The target was a thioesterase family protein from Enterococcus. Its binding site ran along an exposed β-strand edge and across the adjoining face of the sheet, taking in nearby loops and part of a helix.

Target sequence: MEQIFKVTTNDTAAHLLSGTLEVLATPKVVAMVENTCLKECATQLTEGQTTVGVQMTIDHLLPSGVGATIKVVTTLEKTGKKSFSFSFVVYEGEKCIARGQHVRVKVTAETFMETLEKNR

Starting design, an 88-residue minibinder: DDDEEEDEEFMEQLKKSTEKLLDALDEYLDDSDGSEELRARLERNVEKIAEEVAALAKKHKGRRFFFYFSFPFPDGPFVIFRFYAYFS

The binder's first strand paired with the target's edge strand, V54 to H60, through backbone hydrogen bonds. Its first helix lay across the sheet and made salt bridges to target E77, K78, K81 and R99. All structures and binding outcomes here were computed, and none was measured. Each mutant carried one swap and was compared with the working design, the best sequence up to that point.

Swapped into the starting design, R64N boosted predicted binding. In the binder's first strand, asparagine kept arginine's backbone hydrogen bond to target H60 and added a hydrogen bond to target T26, suggesting that a short polar side chain suited this spot. Binder R63, F83 and F87 also settled against target D59, T26 and H60, respectively. The swap became part of the working design.

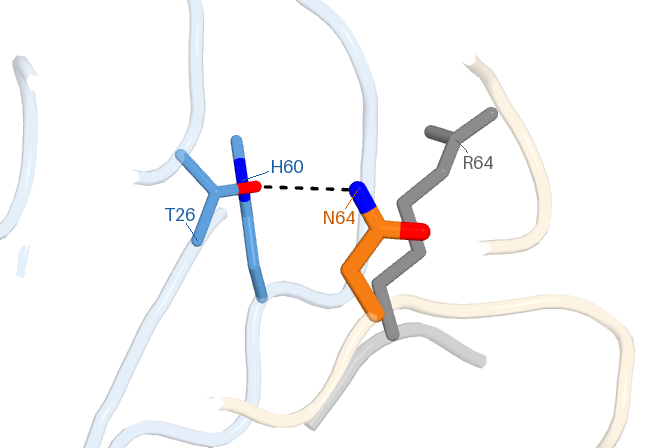
R64N beside target T26 and H60, with the old side chain in gray, the new one in orange and target residues in blue. Only one of the repeated predictions is pictured each time, with dashes for its possible hydrogen bonds; the text counts only contacts that most of the models share.

The L21F mutant was set against the working design, and its modelled binding was far inferior. In the binder's first helix, leucine had rested against target Q55, while phenylalanine reached V54 and V103 as well. The wider contact did not help, perhaps because the rigid ring was too bulky for the space between helix and sheet.

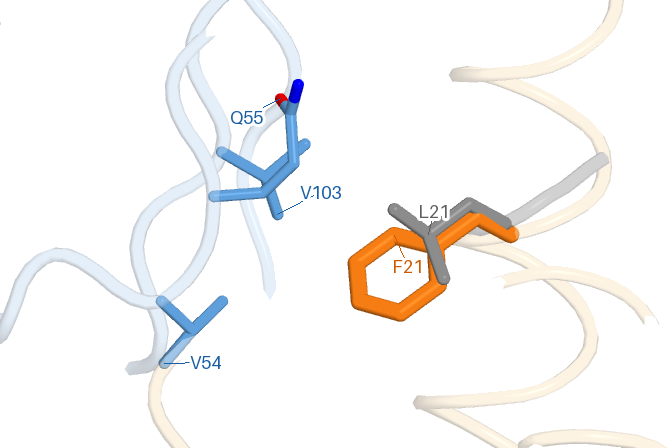
L21F with target V54, Q55 and V103.

As a result of F69K, predicted affinity decreased sharply. The phenylalanine on the binder's first strand had lain against target Q55, whereas lysine only grazed V54. The hydrogen bond from binder N64 to target T26 also disappeared. Trading a broad aromatic surface for a flexible, charged chain probably left the strand less well seated.

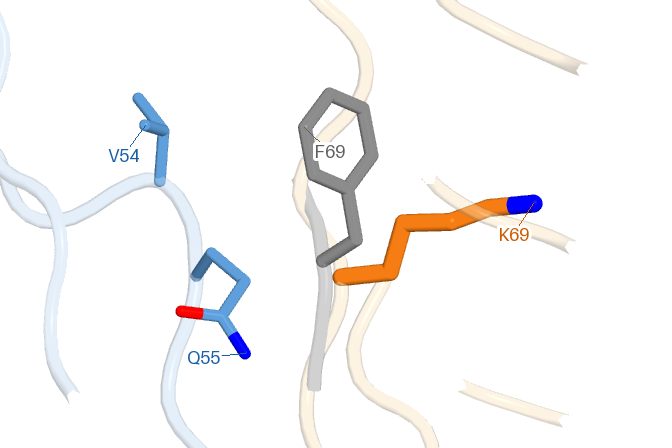
F69K with target V54 and Q55.

Introduced into the working design, F66N impaired computed binding. This strand position kept its backbone hydrogen bond and contact with target I58 but no longer touched V30. Both target side chains are hydrophobic, so a small polar amide was likely a poor partner for them.

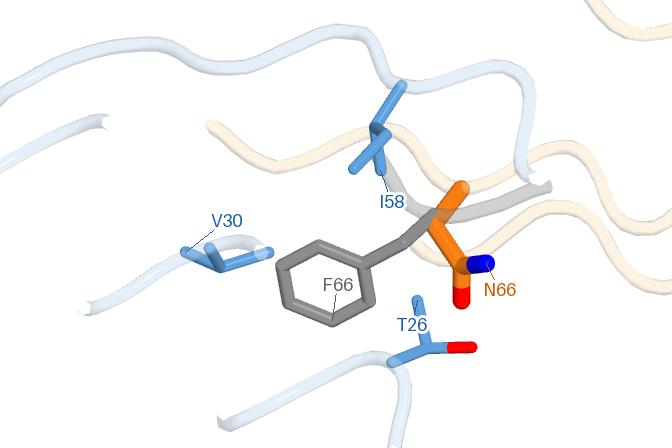
F66N with target T26, V30 and I58.

The K15R mutant was indistinguishable from the working design in predicted binding. Lysine on the binder's helix had touched target E77 and Q101 and formed a salt bridge with E77. Arginine retained only the Q101 contact, which suggested that this particular bridge was dispensable.

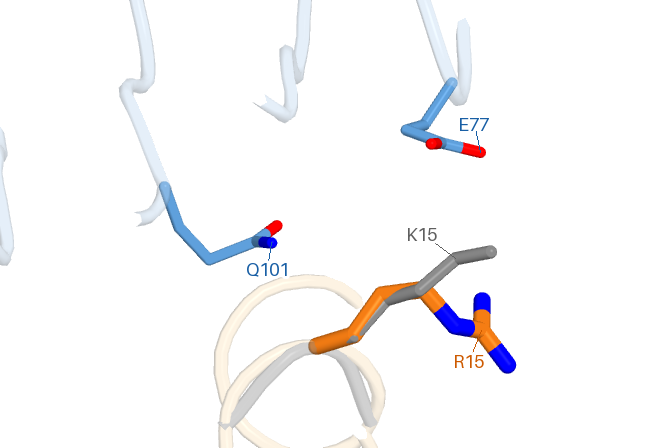
K15R with target E77 and Q101.

With L14F, expected affinity fell steeply. The helix leucine had contacted target T57 and Q101, but phenylalanine met only T57. Farther along the helix, binder D26 lost its hydrogen bond to the backbone of target S83. The larger ring may have shifted the helix on the sheet.

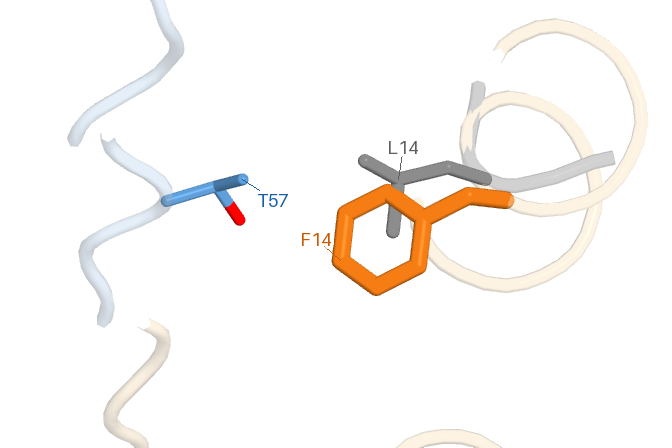
L14F with target T57, the old binder laid onto the new pose.

Placed in the working design, K15E weakened predicted binding. Glutamate stayed against target Q101 and lost the salt bridge to E77. Arginine had lost that bridge at no cost, so the likelier problem was the negative charge now placed near the target's own glutamate.

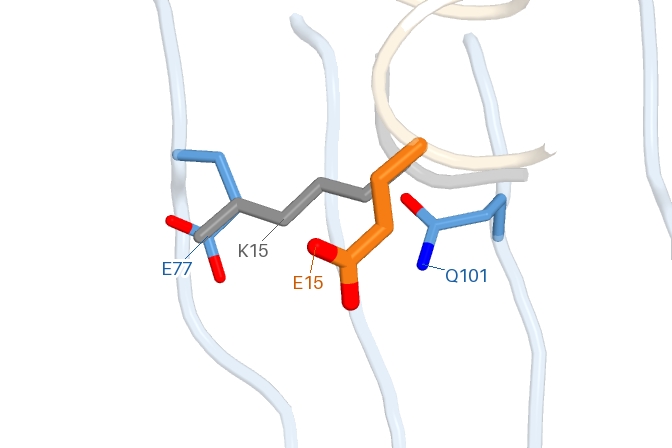
K15E with target E77 and Q101.

Compared with the working design, the F87R mutant showed about the same modelled binding. In the binder's C-terminal loop, phenylalanine had covered target H60, L62 and P63, while arginine found no lasting partner. Elsewhere, binder V53 gained a contact with target T57. Either that compensated or the loop's contacts had contributed little, and F87 was retained.

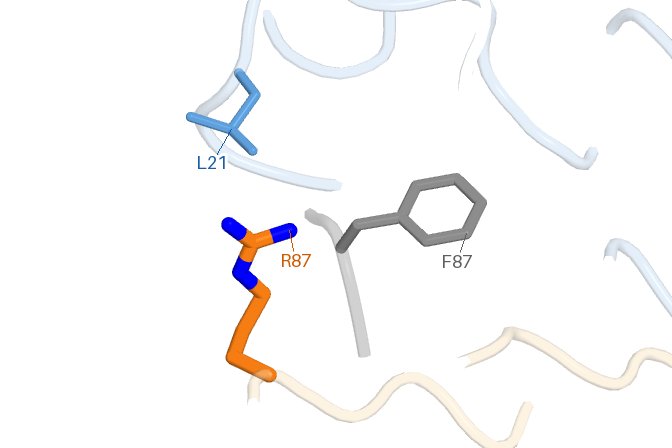
F87R with target L21, the old binder laid onto the new pose.

As a result of N64L, computed affinity decreased. Leucine preserved the backbone pairing with target H60 and touched T26, but its side chain could not hydrogen-bond to the threonine. The contacts that binder R63, F83 and F87 had gained with asparagine vanished too. This pointed to a role for the amide beyond simply being smaller than arginine.

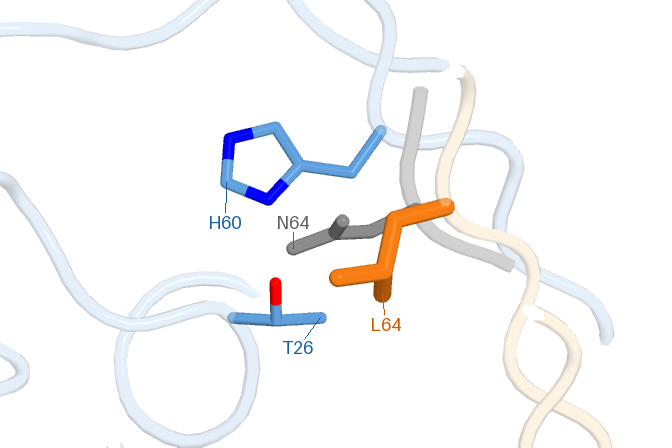
N64L with target T26 and H60.

Swapped into the working design, L25Y severely impaired predicted binding. The helix leucine had made a hydrophobic contact with target V105. The mutant could not be placed reliably on the target, so there were no new contacts to explain the result, though a large ring with a polar tip may not have fitted.

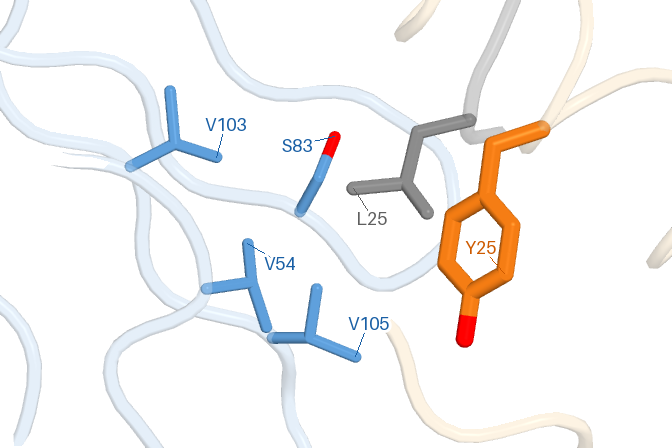
L25Y with target V54, S83, V103 and V105.

The F66V mutant was set against the working design, and its expected binding was much the same. Like phenylalanine, valine touched target V30 and I58 and kept the backbone hydrogen bond to I58. The patch appeared to need a hydrophobic partner, though not necessarily an aromatic one. The swap was not carried forward.

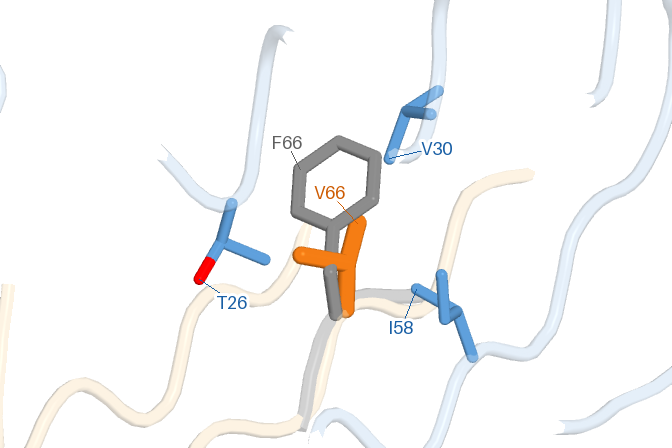
F66V with target T26, V30 and I58.

After L22K, predicted affinity held. Lysine kept the helix leucine's contacts with target K78, S83, F84 and S85 and added T79, although binder D26 lost its hold on target K81. The lysine's long aliphatic stem could plausibly stand in for leucine on this fairly polar surface. The working design kept L22.

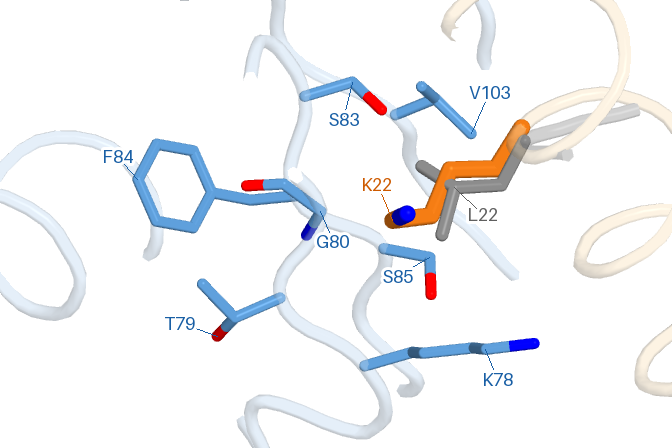
L22K with target K78, T79, G80, S83, F84, S85 and V103.

Introduced into the working design, F66L boosted modelled binding. Leucine maintained the contacts with target V30 and I58, along with the backbone hydrogen bond, and also reached T26. Longer than valine and more adaptable than a flat ring, it probably fitted better between the target's helix and edge strand. F66L joined R64N in the working design.

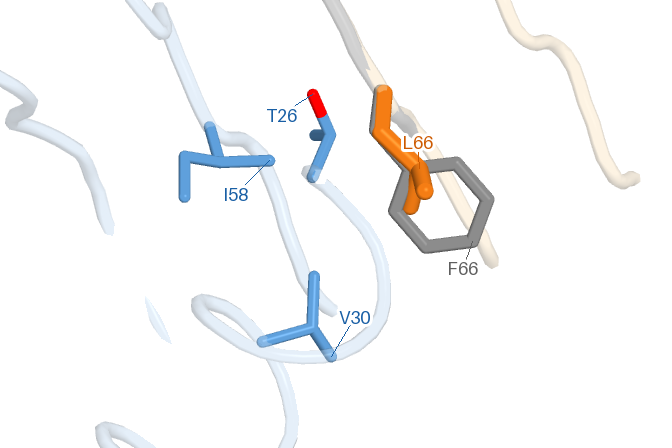
F66L with target T26, V30 and I58.

The M11L mutant matched the updated working design in predicted binding. Both side chains leaned from the binder's helix onto target R99, and in the mutant binder D7 also nestled against that arginine. Either nonpolar residue seemed adequate, and methionine stayed.

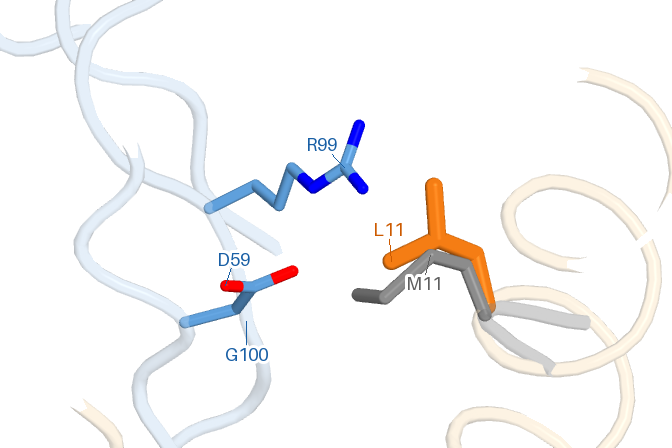
M11L with target D59, R99 and G100.

With L22A, computed affinity was about unchanged. Where leucine had lain against target K78 and S83 to S85, alanine merely brushed S83, S85 and V103. Hydrogen bonds to target K81 and K82 were lost nearby, while binder F83 gained a contact with target P27. Together with L22K, this implied a tolerant position despite leucine's broad footprint. The swap was not kept.

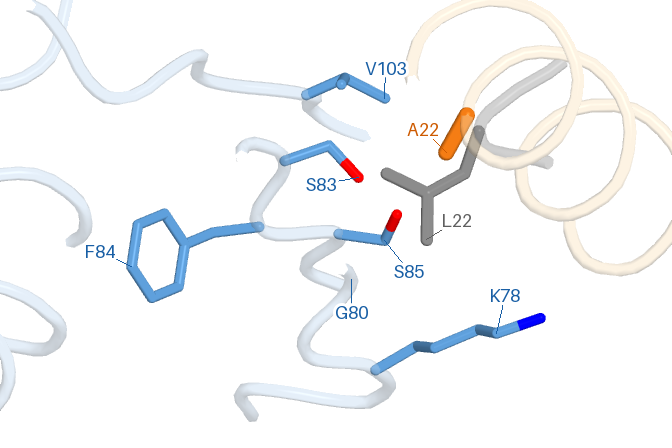
L22A with target K78, G80, S83, F84, S85 and V103.

Placed in the working design, D75S did not appreciably alter predicted binding. Neither aspartate nor serine in this binder loop made a persistent contact with the target, which probably explained why removing the charge mattered so little. Aspartate remained.

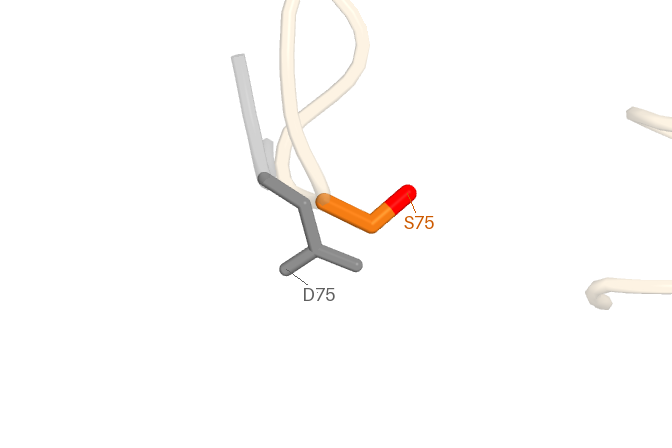
D75S, with no target residue close enough to be drawn.

Set against the working design, the L21A mutant was far inferior in modelled binding. Alanine lost leucine's contact with target Q55 and made no stable replacement. Earlier in the helix, binder D7 and M11 let go of target R99, and binder K15 lay less closely against target E77. Since phenylalanine had also fared much worse, position 21 appeared to need a mid-sized side chain to seat the helix.

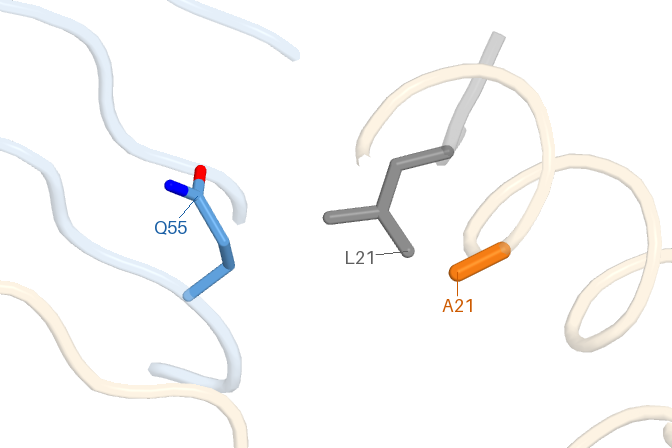
L21A with target Q55.

The best design overall carried R64N and F66L. It was predicted to bind far better than the starting design, and its interface was modelled with confidence.

Final sequence: DDDEEEDEEFMEQLKKSTEKLLDALDEYLDDSDGSEELRARLERNVEKIAEEVAALAKKHKGRNFLFYFSFPFPDGPFVIFRFYAYFS

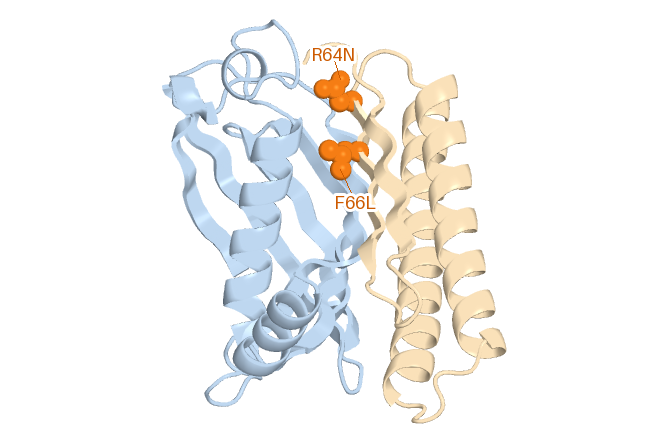
The whole final complex, with the target in pale blue, the binder in pale orange and the side chains that differ from the start as orange spheres.

Against this target, the predictions favored a binder strand paired with the V54 to H60 edge and a helix fitted closely across the sheet. On the binder's strand, they favored asparagine at 64 to hydrogen-bond with target T26, a hydrophobic residue at 66 against target V30 and I58, with leucine the best of those tried, and phenylalanine over lysine at 69 beside target Q55. On the helix, they favored leucines at 14, 21 and 25, facing target T57, Q55 and V105, respectively, and a positive rather than negative residue at 15 near target E77. Binder positions 11, 22, 75 and 87 tolerated the swaps tried. The changes to avoid for predicted binding were aromatic rings at 14, 21 or 25, trimming 21 to alanine, an acid at 15, loss of the side-chain hydrogen bond at 64, and polar or charged replacements at 66 and 69.